The starting design is a 122-residue nanobody (VHH) directed at an ABM domain-containing protein from Planctomycetia.

Target sequence: MICLAVTFVIKPASEDRAADCFRRLMEHSQSEPGCRMYLFHRCPTDPRKFFVYEQYDDEDALQAHNNSAHYAHYVRQELPPLVESVDLEKYVPL

Starting nanobody: QVQLQESGGGLVQPGGSLRLSCSASGSIFSISDMGWYRQALGKQRELVANITTGGSTIYIDSVKGRFTISRDNAKNMVYLQMNSLKPEDTAVYFCNAWPDRSVDEIKMKNYWGQGTQVTVSS

Nothing here is measured in the laboratory: structures and outcomes are all computed predictions. Numbering is sequential along each chain, not by an antibody scheme, and residues belong to the nanobody unless labelled as target.

CDR3 runs alongside a target strand, where Asp104, Ile106, Met108 and Asn110 form backbone hydrogen bonds with target Lys90, Leu88, Val86 and Glu84, respectively. Trp98 sits among nonpolar target side chains, and Arg101 forms a salt bridge with target Glu54. CDR2 and the framework meet the helical stretch around target Arg76 and Pro80. Each round mutates the parent sequence, meaning the best design so far.

## Round 1: P99I and D104I

When P99I and D104I are applied, binding is predicted to weaken. Position 99 loses its contact with target Val86, and Ile104 rests against target Lys90 without the former backbone hydrogen bond. Arg101 also loses its hydrogen bond to target Asn66. CDR3 may sit less well, but neither mutation can be singled out, and both are dropped.

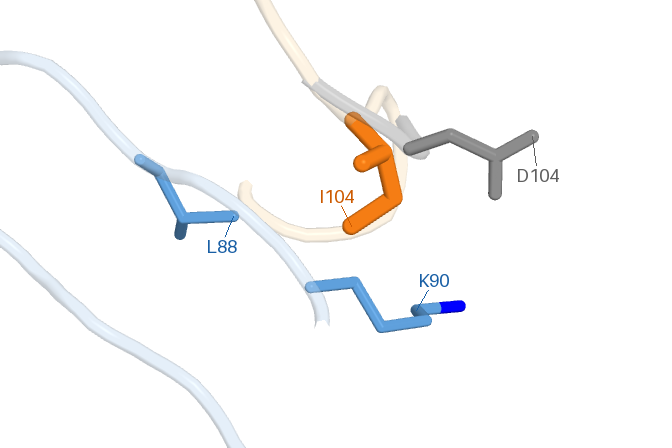
D104I near target Leu88 and Lys90, with the old side chain gray, the new one orange and target residues blue. Dashes in these pictures mark polar contacts in a single prediction; the text goes by what most predictions agree on, which may be fewer bonds.

## Round 2: K109R

Built from the parent sequence, the K109R variant is modelled as neither a stronger nor a weaker binder. In CDR3, Lys109 only grazes target Glu84 and Ser85, whereas arginine forms a salt bridge with that glutamate. The cost of shedding water may offset the attraction, and Lys109 stays.

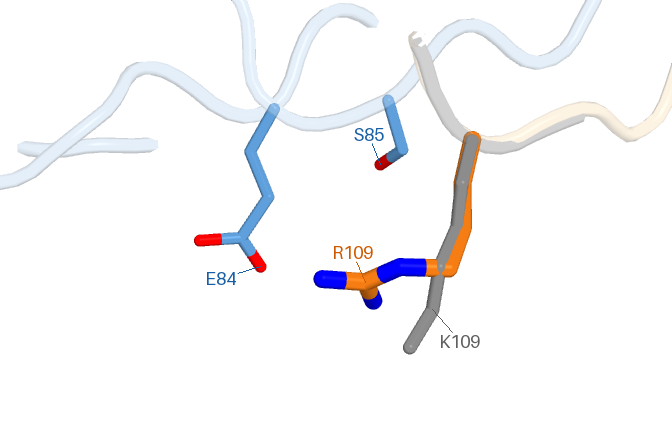
K109R beside target Glu84 and Ser85.

## Round 3: D104W

D104W probably makes no difference to predicted binding. Tryptophan keeps the backbone bond to target Lys90 and spreads over target Lys90, Tyr91 and Val92. Extra surface at this end of the strand appears to add little, and Asp104 is retained.

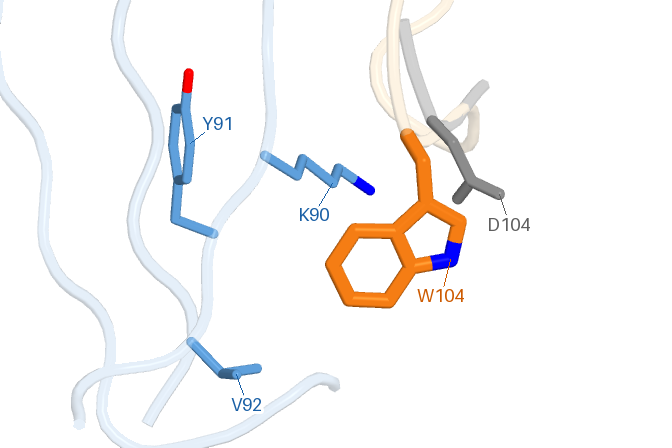
D104W with target Lys90, Tyr91 and Val92.

## Round 4: W98R

The likely effect of W98R is that predicted binding gets far weaker. Trp98 in CDR3 lies against target Phe8, Val75, Leu79, Pro80, Val83 and Val86, but the arginine variant cannot be placed reliably on the target. A charged, flexible side chain presumably suits this hydrophobic patch poorly, and the mutation is rejected.

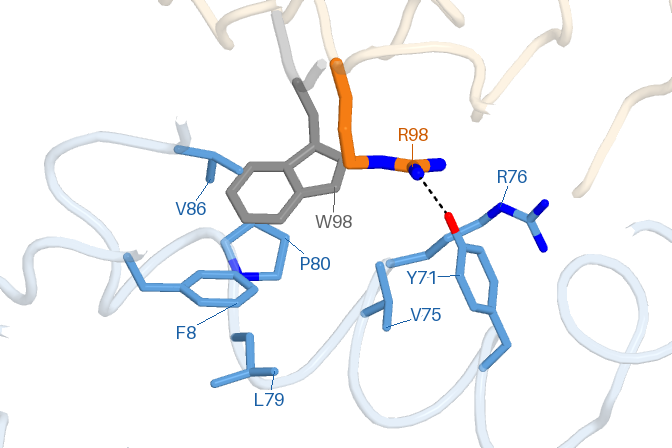
W98R with target residues including Phe8, Val75, Leu79, Pro80 and Val86.

## Round 5: T52N

The T52N variant is expected to keep the affinity of the parent sequence. Either residue at this CDR2 position only brushes target Arg76, consistent with a peripheral role. Asp104 gains a salt bridge to target Lys90 and the Trp98 contacts shift, without net benefit, so Thr52 stays.

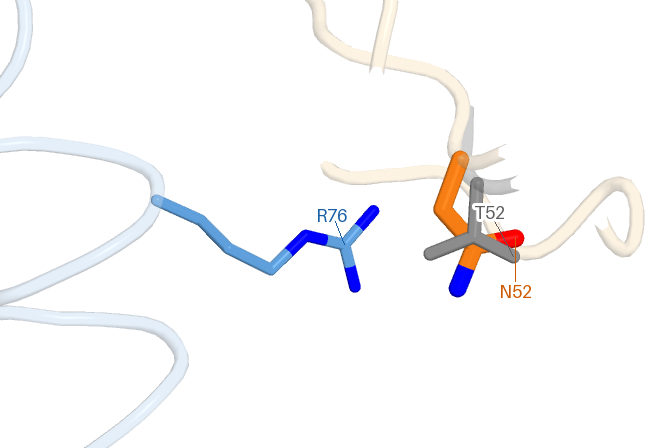
T52N near target Arg76.

## Round 6: I58D

If I58D is tested, it is predicted to come out level with the parent sequence. Ile58 in CDR2 leans on target Arg76, while aspartate makes no lasting contact despite its complementary charge. The isoleucine contact seems dispensable, and the parent sequence stands.

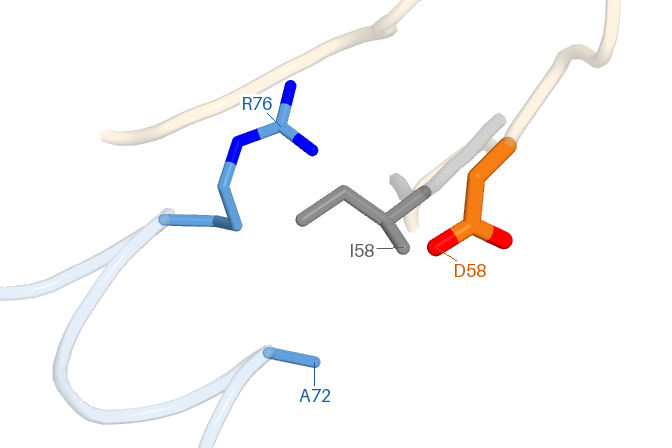
I58D with target Ala72 and Arg76.

## Round 7: N50I and K107P

When N50I and K107P are applied, binding is predicted to weaken sharply, and no dependable bound arrangement emerges. Isoleucine cannot reproduce the side-chain hydrogen bond from Asn50 in CDR2 to target Arg76. Lys107 hardly meets the target, but proline could distort the backbone pairing on either side of it. Either mutation may be responsible, and neither is kept.

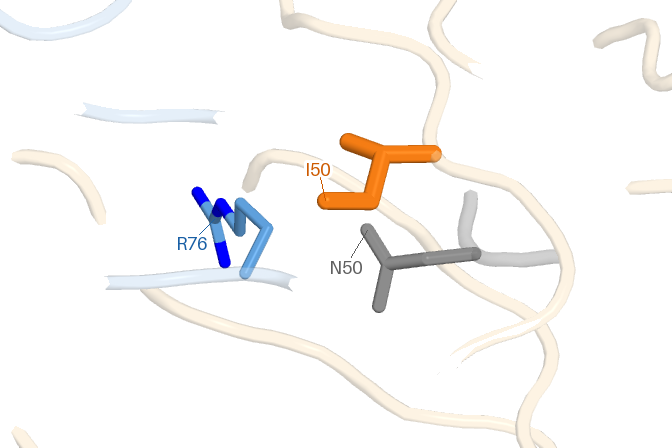
N50I beside target Arg76.

## Round 8: I106L

The I106L variant is computed to bind about as well as the parent sequence. Leucine preserves the backbone bond to target Leu88 but gives up the packing against it, suggesting that this packing contributes little. Ile106 remains.

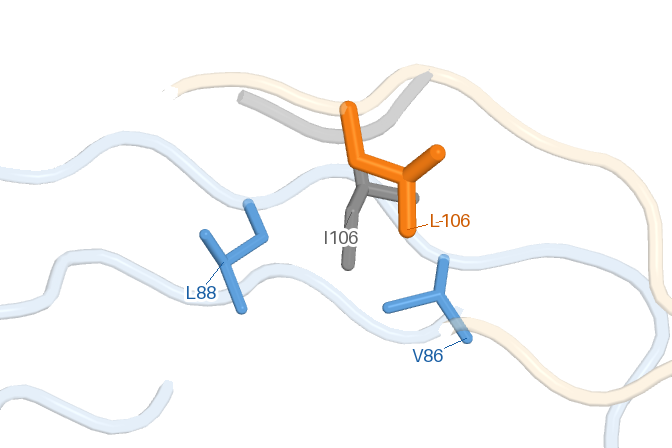
I106L with target Val86 and Leu88.

## Round 9: I106V and N110D

Together, I106V and N110D probably leave predicted binding unchanged. Valine, like leucine, keeps only the backbone bond to target Leu88. Asp110 loses the hydrogen bonds that asparagine makes to the backbone of target Pro80, Val83 and Glu84. The contacts do not clearly explain this tolerance, although gains elsewhere, such as a hydrogen bond from Ser102 to target Lys90, may compensate. Neither mutation is adopted.

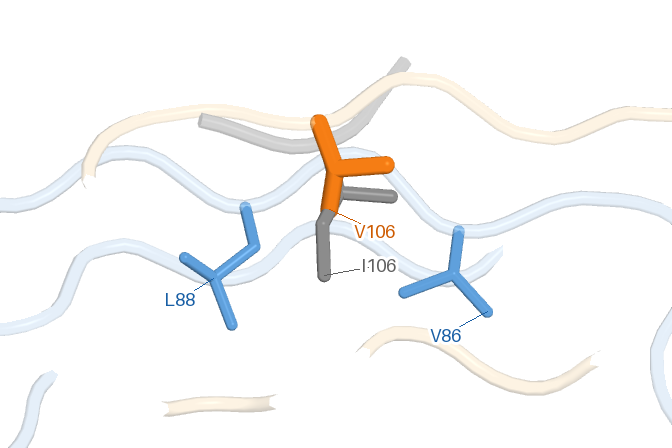
I106V with target Val86 and Leu88.

## Round 10: I58Y and K107R

The expected effect of I58Y with K107R is that binding gets neither stronger nor weaker. Tyr58 trades contact with target Arg76 for contact with target Ala72 and a hydrogen bond to target Gln77. Arg107 reaches target Asp87 and forms a salt bridge with target Glu89, residues that lysine only skims. Losses at Tyr37, Ser56 and Trp98 may cancel these gains, and the parent sequence is unchanged.

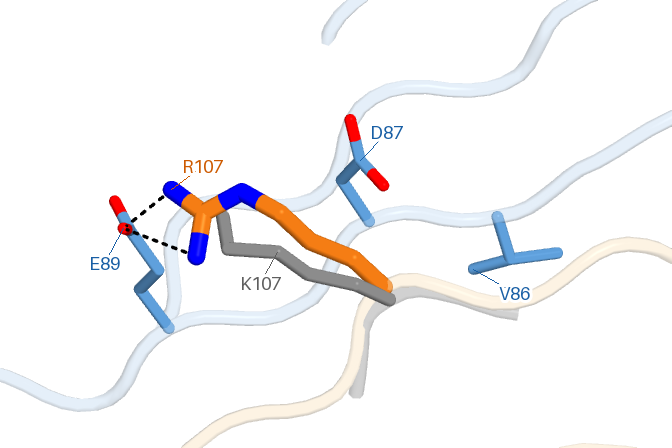
K107R beside target Val86, Asp87 and Glu89.

## Round 11: D33E

The D33E variant is predicted to gain affinity for the target. Asp33 in CDR1 has no stable target contact, whereas Glu33 forms a salt bridge with target Arg76. The extra methylene plausibly brings the same charge within easier reach, outweighing losses such as the Ser56 hydrogen bond to that arginine. D33E enters the parent sequence.

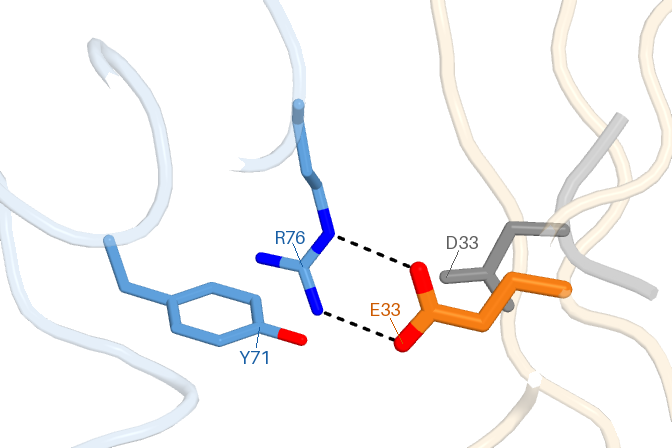
D33E with target Tyr71 and Arg76.

## Round 12: K109N

Built from the new parent sequence, the K109N variant is modelled as an equally strong binder. Asparagine, like lysine, scarcely reaches target Glu84 and Ser85. Taken with K109R, this suggests that charge matters little here, and Lys109 stays.

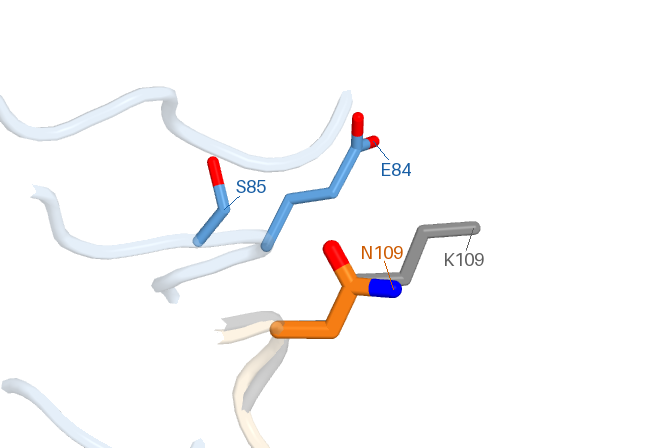
K109N beside target Glu84 and Ser85.

## Round 13: S56T and I58Y

S56T with I58Y probably improves predicted binding. Neither serine nor threonine at CDR2 position 56 holds a target contact in this background, while Tyr58 keeps the contact with target Arg76 and extends to target Ala72. The ring may cover this helix better, but I58Y is not isolated here and brings no net gain alongside K107R in round 10, before D33E. Both mutations are carried forward.

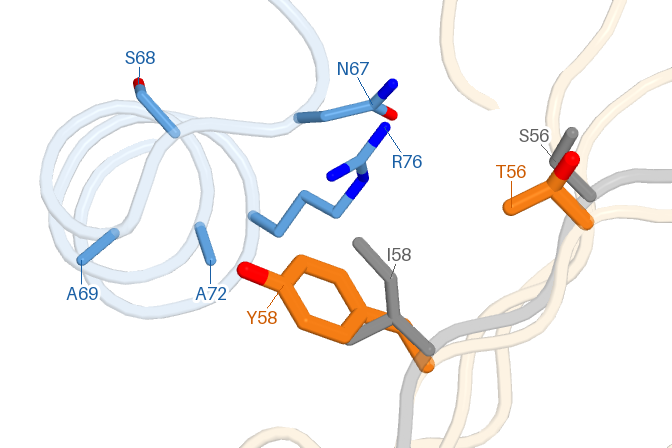
S56T and I58Y with target Asn67, Ser68, Ala69, Ala72 and Arg76.

## Round 14: E33N

If E33N is tested, it is expected to fall behind the parent sequence. Shorter and uncharged, asparagine reduces the salt bridge with target Arg76 to a glancing contact. This supports the inference that position 33 needs both reach and negative charge, and Glu33 is retained.

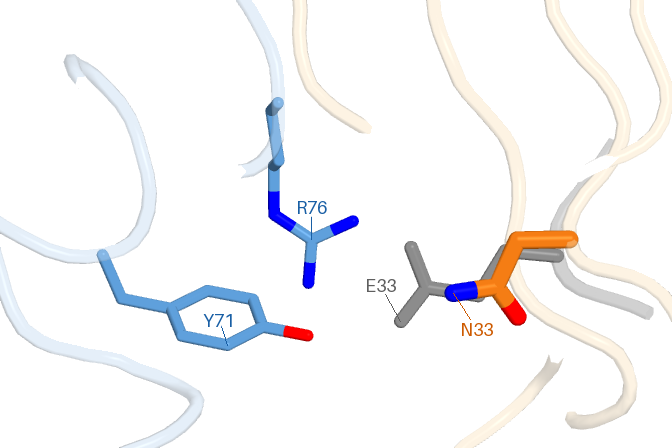
E33N with target Tyr71 and Arg76.

## Round 15: T52Q and P99R

When T52Q and P99R are applied, binding is predicted to weaken greatly. Gln52 remains marginal, near target Asn67 and Arg76. Arg99 keeps the contact with target Val86 and adds target Leu88, but Trp98 loses its own hold on that valine. A bulky charge may disturb this nonpolar cluster, although the mutations are not separated. Both are discarded.

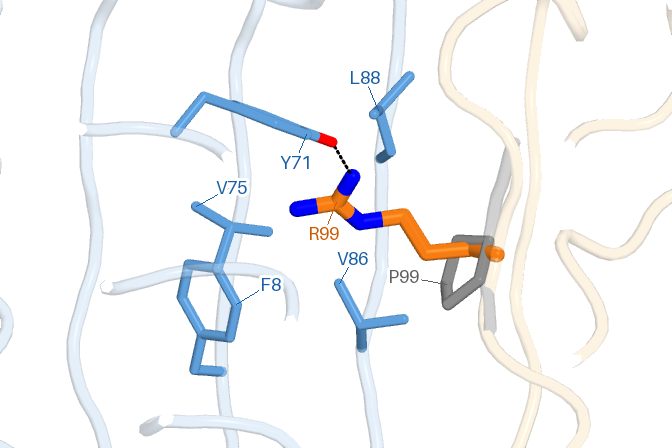
P99R among target Phe8, Tyr71, Val75, Val86 and Leu88.

## Round 16: R101L

The likely effect of R101L is weaker predicted binding. Leucine at this CDR3 position still touches target Asn66 and Tyr71 and adds target Leu88. However, the salt bridge to target Glu54 and the hydrogen bonds to target Asn66 and Lys90 disappear. Nonpolar contact apparently cannot replace them, so Arg101 stays.

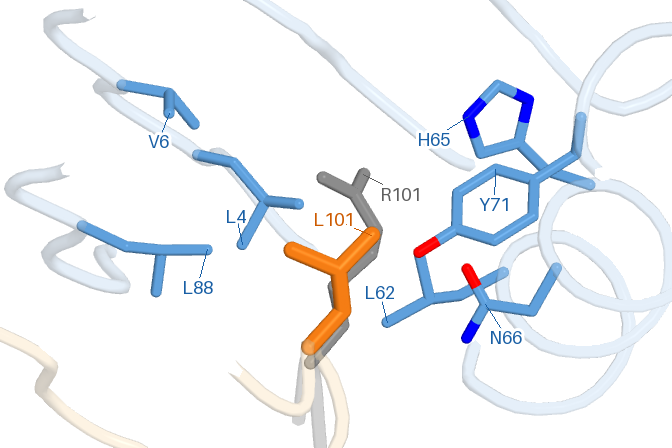
R101L among target residues including His65, Asn66, Tyr71 and Leu88.

## Round 17: T53R

The T53R variant is predicted to gain affinity. Neither threonine nor arginine at this CDR2 position makes a persistent target contact, and Lys107 loses a salt bridge to target Glu89, so the contacts do not explain the gain. T53R is kept.

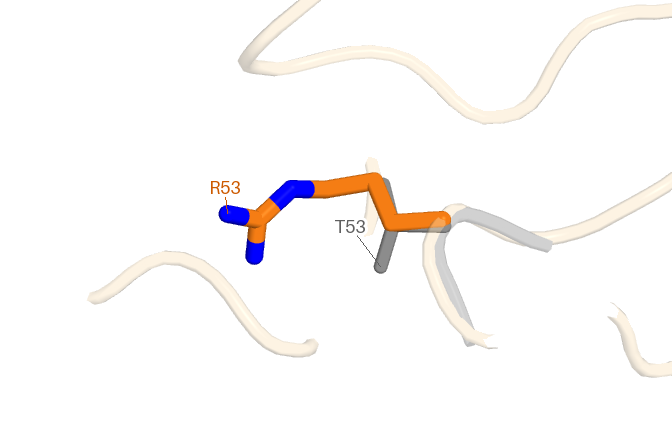
T53R, with no target residue close enough to be drawn.

## The resulting design and the target's preferences

The best design carries D33E, T53R, S56T and I58Y. It is predicted to bind far better than the starting nanobody, with a confidently modelled interface.

Final sequence: QVQLQESGGGLVQPGGSLRLSCSASGSIFSISEMGWYRQALGKQRELVANITRGGTTYYIDSVKGRFTISRDNAKNMVYLQMNSLKPEDTAVYFCNAWPDRSVDEIKMKNYWGQGTQVTVSS

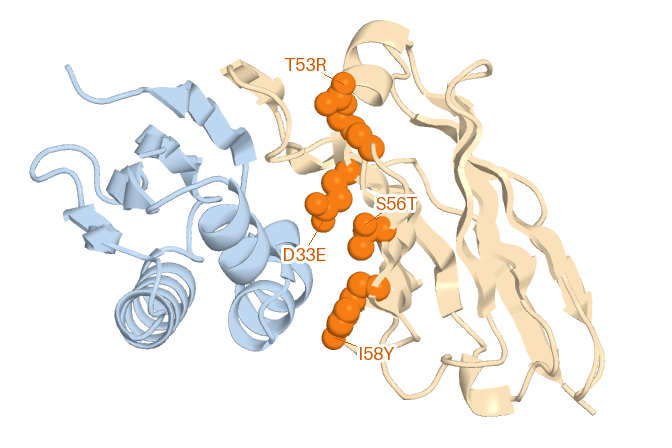
The final complex, with the target pale blue, the nanobody pale orange and side chains that differ from the start as orange spheres.

The predictions favor a CDR3 whose backbone pairs with the target strand from Glu84 to Lys90. They also favor a large aromatic residue, Trp98, on the hydrophobic patch and a long cation, Arg101, that reaches target Glu54. Around target Arg76, they favor an acid with the reach of Glu33, accompanied in the best design by a hydrogen bond from Asn50. Thr56 and Tyr58 are favored as a pair, and Arg53 for reasons that remain unclear. Framework residues Tyr37 and Trp112 flank target Pro80, but their importance is untested.

Positions 104, 106 and 109 tolerate some variation, yet added side-chain contacts along the strand bring no predicted gain by themselves. The predictions argue against arginine at 98 and against removing the charge at 33 or 101. Replacing Pro99, making position 50 nonpolar and putting proline within the paired strand also warrant caution, though that evidence comes only from combined mutations.